# Reading a Binder Interface on a Bacterial Truncated Hemoglobin

The surface covered by the binder is a mostly helical face of the target with two characters. Its middle is greasy, lined with leucine, valine, phenylalanine and tryptophan. Its edges are polar, with arginines and lysines on one side and histidines near a loop on the other. A good binder has to satisfy both.

The target is a group III truncated hemoglobin from bacteria, a member of a family of small heme proteins. The binder is an 80-residue minibinder built from three helices. Everything below, structures and outcomes alike, was computed from models and not measured, so each effect on binding is a prediction.

Target sequence: MSGASAPAHRGRDLDDRVEITEFVTRFYRAIAQDDQFHRYFHTIANVDWHAHTLDLADFWTAVLLGEPHQHAVETIEAHRWLHDTEPFDDNLFELWVEILDATLDGGWNGPMTESARRRGRGLAWAMAKRLTGHTPRRTP

Starting binder sequence: NAETEEEREERKARLTKLVIEIFEDVIEFFAEEDDLDNPDQRQALINWLYYILDFLAMFFPGVDVEAAQEFIEELREELQ

In the starting model, helix 1 of the binder set acidic residues against the target's Arg118, Arg119, Lys129 and Arg130. Helix 2 laid a row of largely aromatic side chains over the greasy middle. Each design below changed the baseline, meaning the best design so far, and replaced it only if it was predicted to bind better.

## W48E

Trp48 sat in helix 2 of the binder and packed against the target's Phe59, Trp60, Val63 and Leu123. The replacement put a glutamate there.

Affinity class for W48E: compromised, by prediction. The starting design remained the baseline. The model gave no placement of Glu48 reliable enough to read contacts from. A likely reason is that a negative charge is poorly suited to such apolar surroundings.

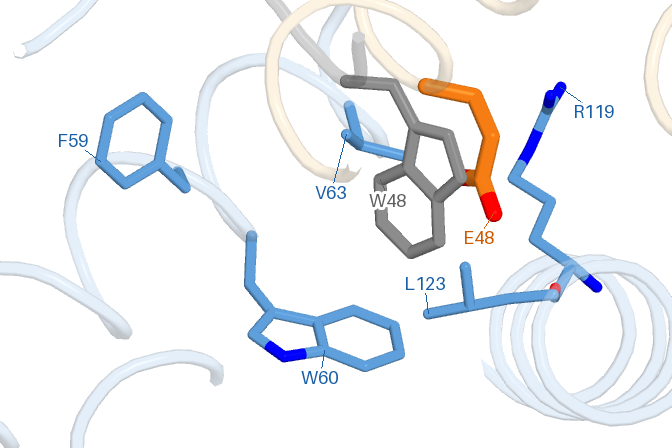
W48E in close-up, with the old side chain gray, the new one orange and the target's Phe59, Trp60, Val63, Arg119 and Leu123 blue. The close-ups each come from a single predicted structure, whose polar contacts are dashed; only those that persist from model to model count as bonds in the text.

## Y50R, F59N, R76Y

Three replacements came together. In helix 2 of the binder, Tyr50 packed on the target's His71 and Val73, and Phe59 on Tyr40 and Phe88. In helix 3, Arg76 made only a glancing contact with His71.

Scoring Y50R, F59N and R76Y together suggested poorer binding to the target, and the baseline stood. None of the new side chains could be placed with confidence. Two aromatic residues had given way to polar ones, which may have cost apolar contact, but the share of each replacement cannot be separated.

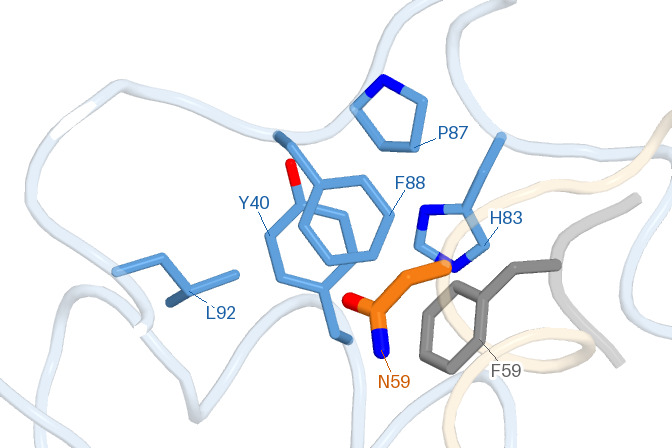
F59N, with the target's Tyr40, His83, Pro87, Phe88 and Leu92.

## D40K

Asp40, at the start of the binder's helix 2, packed on the target's Gly66. The replacement reversed its charge.

Tagged D40K, the binder was now predicted to bind the target more readily, and it became the baseline. Lys40 itself touched Leu65 and Gly66 only lightly. Elsewhere, the binder's Asp25 now packed on Lys129 and its Tyr51 on Leu123. The contacts at position 40 do not explain the gain.

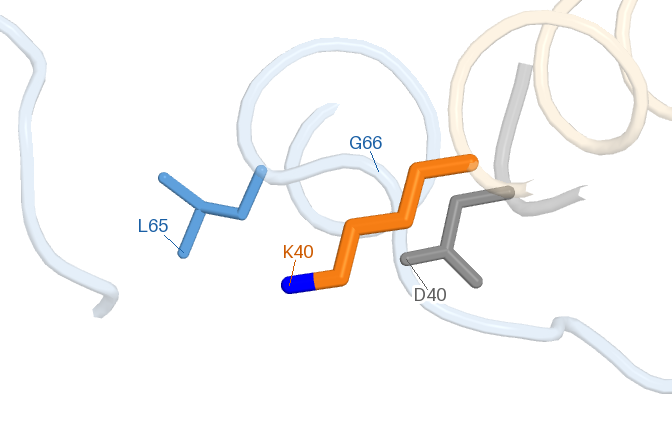
D40K, beside the target's Leu65 and Gly66.

## A57V

Ala57 lay late in the binder's helix 2 and packed on the target's Ile76. Valine is a slightly larger apolar side chain.

With A57V in place, the binder was predicted to match the running best, so the baseline did not change. Val57 made slight contact with Ile76 and His79. The extra bulk seems to have found little new surface to cover.

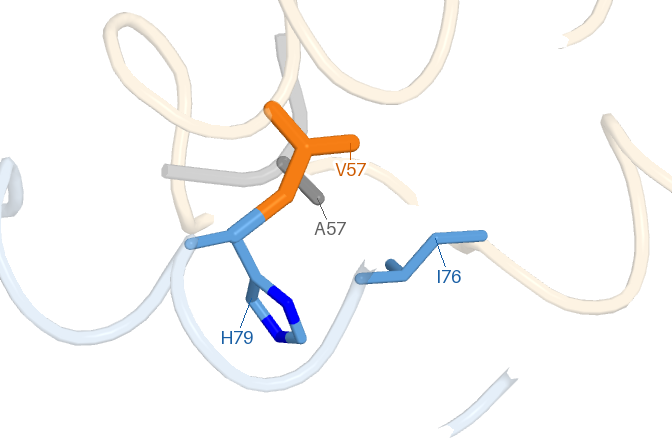
A57V, near the target's Ile76 and His79.

## I22F

Ile22, in helix 1 of the binder, packed on the target's Met127, Arg130 and Leu131. The replacement kept the side chain apolar but made it larger and aromatic.

Affinity class for I22F: severely compromised, by prediction. The baseline was kept. Phe22 had no dependable placement in the model. Since both residues are apolar, size is the likelier problem: the ring may be too big for the space isoleucine filled.

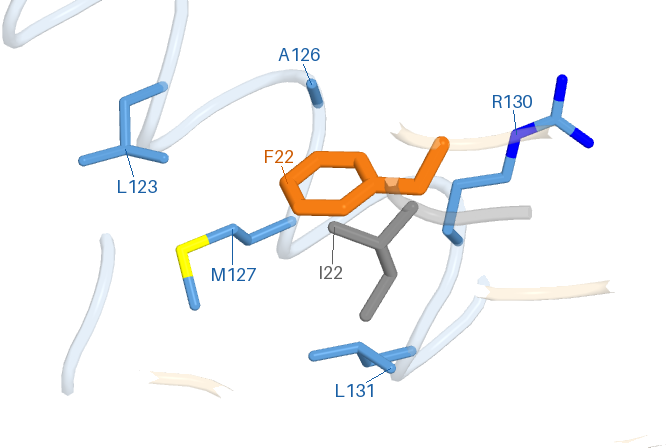
I22F, with the target's Leu123, Ala126, Met127, Arg130 and Leu131.

## D25E, F29Y, A57P

In helix 1 of the binder, Asp25 formed salt bridges with the target's Lys129 and Arg130 and packed on Lys129, while Phe29 packed on Gly122. In helix 2, Ala57 packed on Ile76. All three were replaced at once.

Scoring D25E, F29Y and A57P together suggested unchanged binding to the target, and the baseline stayed. Glu25 kept both salt bridges and also packed on Ala126, Lys129 and Arg130. Tyr29 packed on Arg118 and Gly122. Pro57 held no steady contact with the target, though the binder's Pro61 now packed on Leu82. Keeping the acid at position 25 probably helped preserve binding, but any gains and losses are hidden in the sum.

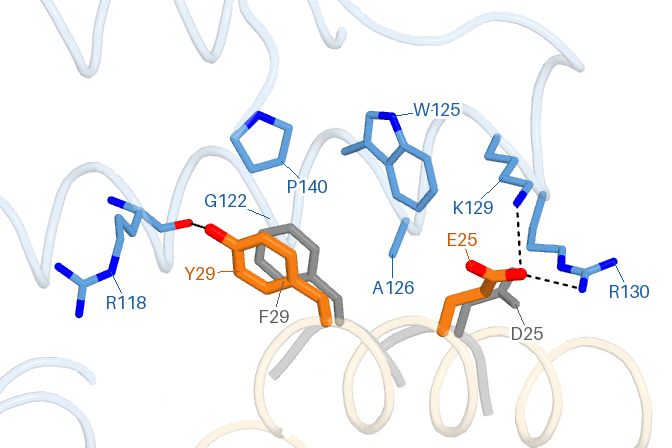
D25E and F29Y, with the target's Arg118, Gly122, Trp125, Ala126, Lys129, Arg130 and Pro140.

## F29W, K40Y, Y50V

This design again changed Phe29, which packed on the target's Gly122. It also changed Lys40, which lightly touched Leu65 and Gly66, and Tyr50, which packed on His71.

Tagged F29W, K40Y and Y50V, the binder was now predicted to bind the target less readily, so the baseline was not replaced. Trp29 packed on Gly122, Trp125 and Arg138, and Tyr40 packed on Gly66. Val50, however, had no steady contact. Valine's smaller side chain may not reach what tyrosine did, though the loss cannot be pinned on that one position.

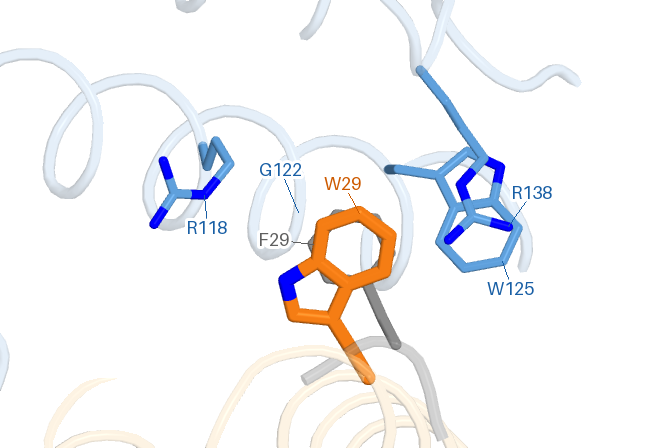
F29W, with the target's Arg118, Gly122, Trp125 and Arg138.

## R11F, Y50H, Y51K

Arg11, in helix 1 of the binder, had no steady contact with the target. In helix 2, Tyr50 packed on His71, and Tyr51 packed on Leu56, Phe59 and Leu123.

With R11F, Y50H and Y51K in place, the binder was predicted to underperform the running best by a wide margin, and the baseline held. None of the three new side chains was placed reliably. Lysine's positive charge is a poor match for the apolar residues around position 51, which may have contributed, but the design does not isolate it.

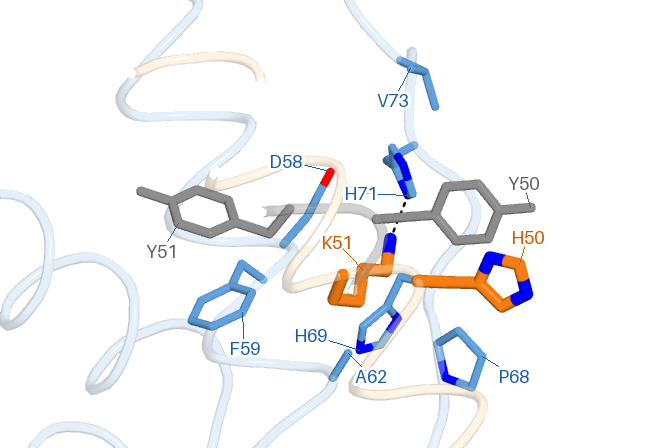
Y51K and Y50H, with the target's Asp58, Phe59, Ala62, Pro68, His69, His71 and Val73.

## E33K

Glu33, near the end of the binder's helix 1, formed a salt bridge with the target's Arg118. Lysine carries the opposite charge.

Affinity class for E33K: unaltered, by prediction. The baseline stayed as it was. Lys33 had no steady contact with the target, as expected when two positive charges face each other. That the loss cost nothing overall suggests this salt bridge contributed little.

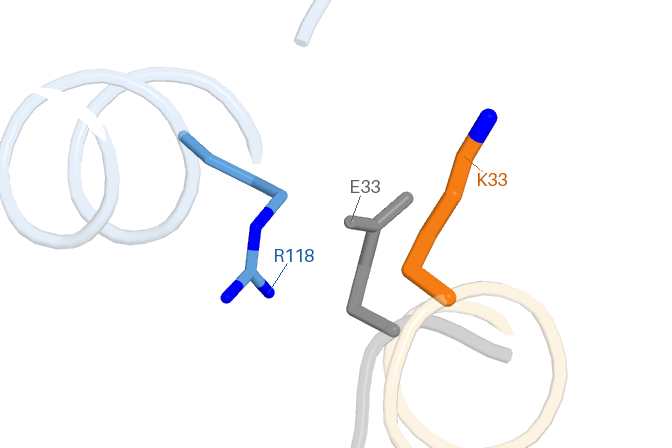
E33K, beside the target's Arg118.

## N47Q

Asn47, in helix 2 of the binder, packed on the target's Val63. Glutamine carries the same amide group on a longer side chain.

Scoring N47Q suggested poorer binding to the target, and the baseline remained. Gln47 had no trustworthy placement. With the chemistry unchanged, the added length is the likely difficulty.

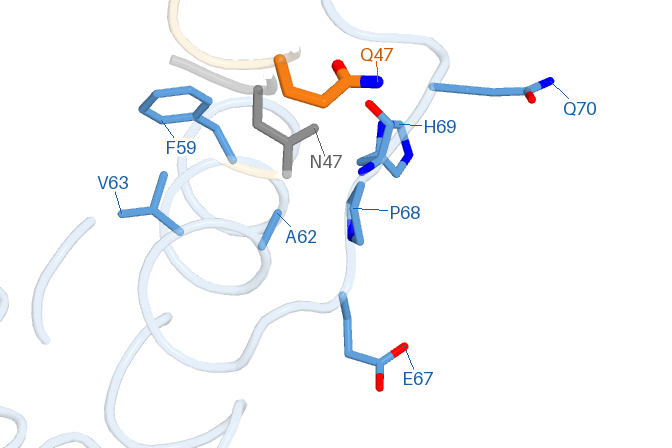
N47Q, with the target's Phe59, Ala62, Val63, Glu67, Pro68, His69 and Gln70.

## D25F

Here Asp25 was replaced alone. It packed on the target's Lys129 and formed salt bridges with Lys129 and Arg130.

Tagged D25F, the binder was now predicted to bind the target less readily, and the baseline was retained. The model did not settle on a position for Phe25. Phenylalanine has no charge with which to answer the two basic residues, which probably explains the loss.

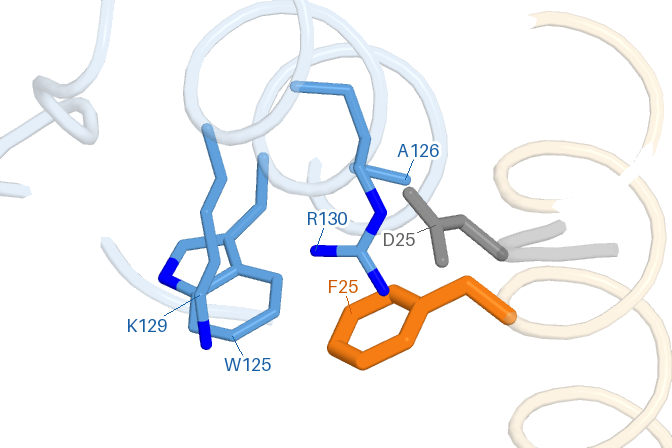
D25F, with the target's Trp125, Ala126, Lys129 and Arg130.

## Y51F

Tyr51 of the binder packed on the target's Leu56, Phe59 and Leu123. The replacement removed only its hydroxyl group.

With Y51F in place, the binder was predicted to outperform the running best, and it became the new baseline. Phe51 kept its packing on Phe59 and Leu123 but not on Leu56. Elsewhere, the binder's Pro61 gained contact with Asp84, and Asp25 no longer packed on Lys129. The less polar ring probably suits this greasy surface better.

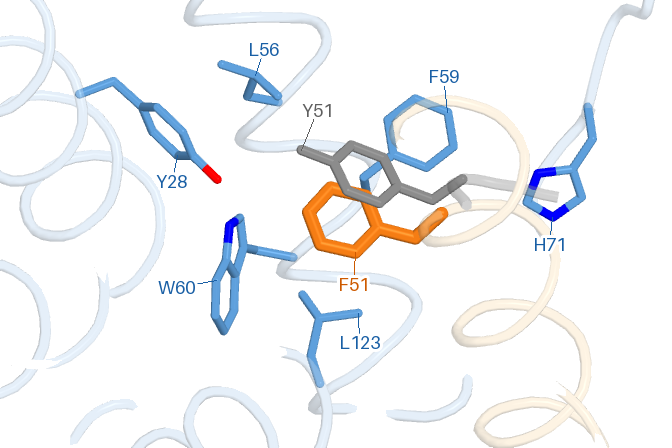
Y51F, with the target's Tyr28, Leu56, Phe59, Trp60, His71 and Leu123.

## D54Y, A57S, F59I

All three positions lay in the binder's helix 2. Asp54 packed on the target's Ile76 and hydrogen-bonded to His79. Ala57 lightly touched Ile76 and Arg80. Phe59 packed on Phe41 and Phe88.

Affinity class for D54Y, A57S and F59I together: improved, by prediction. This design became the baseline. Tyr54 packed on His52, Leu56, Phe59, Thr75, Ile76 and His79, and hydrogen-bonded to His52. Ser57 kept the same light contacts, and Ile59 still packed on Phe88. Nearby, the binder's Tyr50 moved from His71 to Ala72 and Val73, Phe51 exchanged Leu123 for Trp60, and Phe29 lost Arg118. A large aromatic side chain able to cover mixed surface may account for much of the gain, though the three replacements were never tested apart.

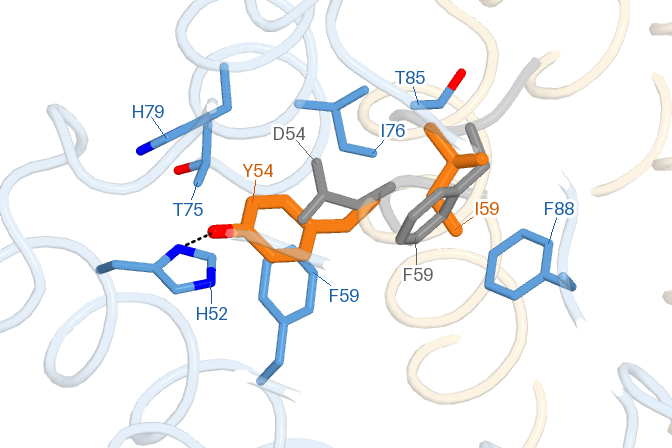
D54Y and F59I, with the target's His52, Phe59, Thr75, Ile76, His79, Thr85 and Phe88.

## Y50F

Tyr50 of the binder now packed on the target's Ala72 and Val73. As at position 51, only the hydroxyl was removed.

Scoring Y50F suggested unchanged binding to the target, so the baseline was not replaced. Phe50 packed on the same two residues, while the binder's Met58 lost contact with His52. The ring appears to matter more here than the hydroxyl.

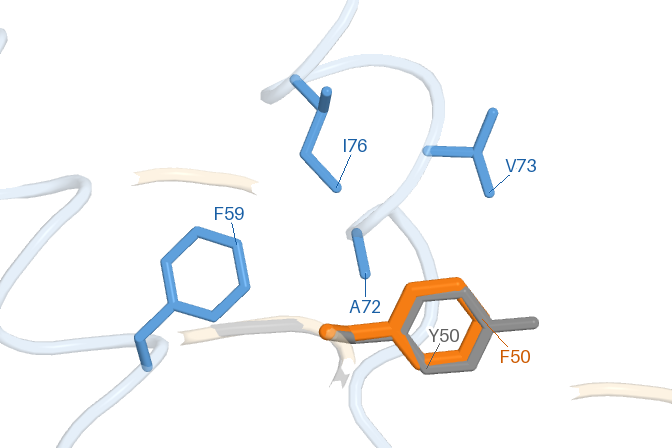
Y50F, with the target's Phe59, Ala72, Val73 and Ile76.

## W48T

Position 48 came up again. In this baseline, Trp48 packed on the target's Val63, Arg119 and Leu123. Threonine is much smaller, and uncharged.

Tagged W48T, the binder was now predicted to bind the target more readily, and it became the baseline. Thr48 packed only on Leu123, but the binder's Phe51 regained contact with that same residue. Fewer contacts at position 48 do not by themselves explain a gain. The smaller side chain may have left more room for Phe51.

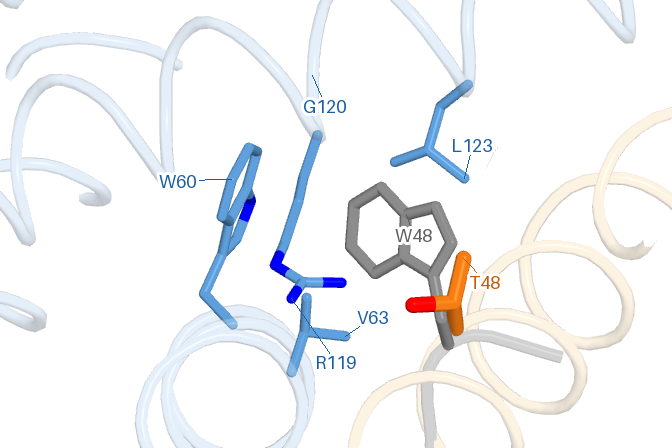
W48T, with the target's Trp60, Val63, Arg119, Gly120 and Leu123.

## F29Q, F55L, M58P

Phe29, in helix 1 of the binder, packed on the target's Pro140. In helix 2, Phe55 lightly touched Met127, and Met58 lightly touched His52 and His79.

With F29Q, F55L and M58P in place, the binder was predicted to outperform the running best, and this design was carried forward. Gln29 packed on Gly122 and hydrogen-bonded to its backbone. Leu55 made light contact with Leu56 and Met127, and Pro58 packed on His79 and Arg80. The binder's Tyr50 gained Ile76, and Tyr54 gained packing on Asp55 and a hydrogen bond from its own backbone to His79. The binder's Val65 lost Ile76. Glutamine's polar group offers a plausible part of the gain, but credit cannot be divided among the three.

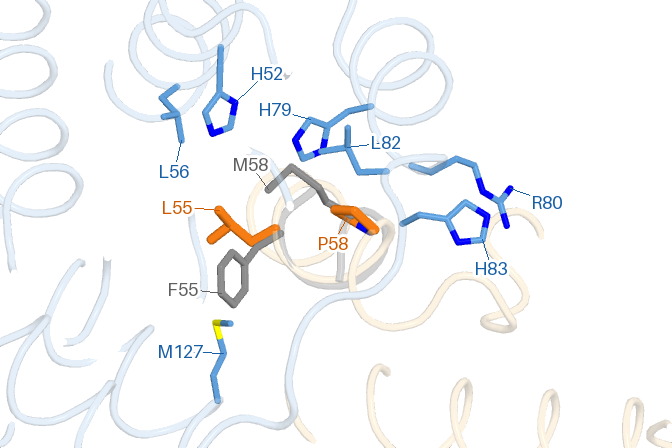
M58P and F55L, with the target's His52, Leu56, His79, Arg80, Leu82, His83 and Met127.

## The Best Design

The last design was the best overall, and was predicted to bind far better than the starting one. It carried D40K, Y51F, D54Y, A57S, F59I, W48T, F29Q, F55L and M58P.

Final binder sequence: NAETEEEREERKARLTKLVIEIFEDVIEQFAEEDDLDNPKQRQALINTLYFILYLLSPIFPGVDVEAAQEFIEELREELQ

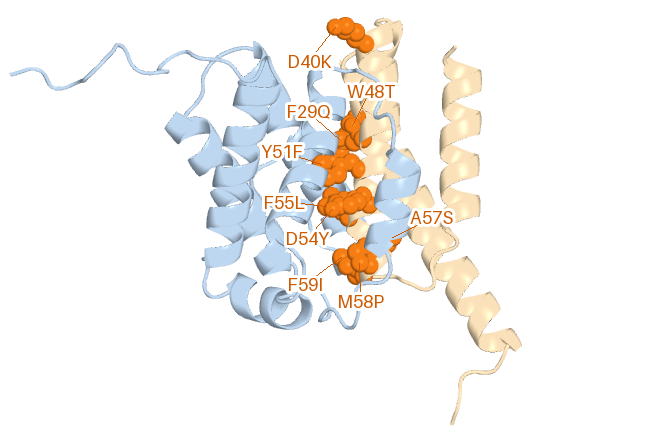
The whole final complex, with the target pale blue, the binder pale orange and the side chains that differ from the start shown as orange spheres.

## What This Target Wants from a Binder

The predictions favor a helix 2 that meets the greasy middle with apolar and aromatic side chains. Position 51 is the clearest case: phenylalanine, tested alone, was predicted to beat tyrosine. Position 50 accepted tyrosine or phenylalanine equally, while arginine, valine and histidine appeared there only in losing combinations. Tyrosine at position 54 made the broadest contacts in the final model, and isoleucine at position 59 kept an apolar contact with Phe88, but both arrived in company.

Fit matters as much as greasiness. Position 22 favored isoleucine over phenylalanine, and position 47 asparagine over the longer glutamine. Position 48 favored a small, uncharged threonine over tryptophan, and tryptophan over glutamate.

On the basic edge, position 25 calls for an acid facing Lys129 and Arg130. Aspartate did well, and glutamate was tolerated in a combination. Not every salt bridge earned its place, since position 33 could lose its own without a predicted cost. Lysine was favored at position 40 for reasons the contacts leave open, and glutamine at position 29 is promising but was not tested alone. Position 57 seems permissive.

What to avoid, on these predictions, is charge in the greasy middle, extra bulk or length where the fit is already close, and an apolar ring where the target presents basic residues.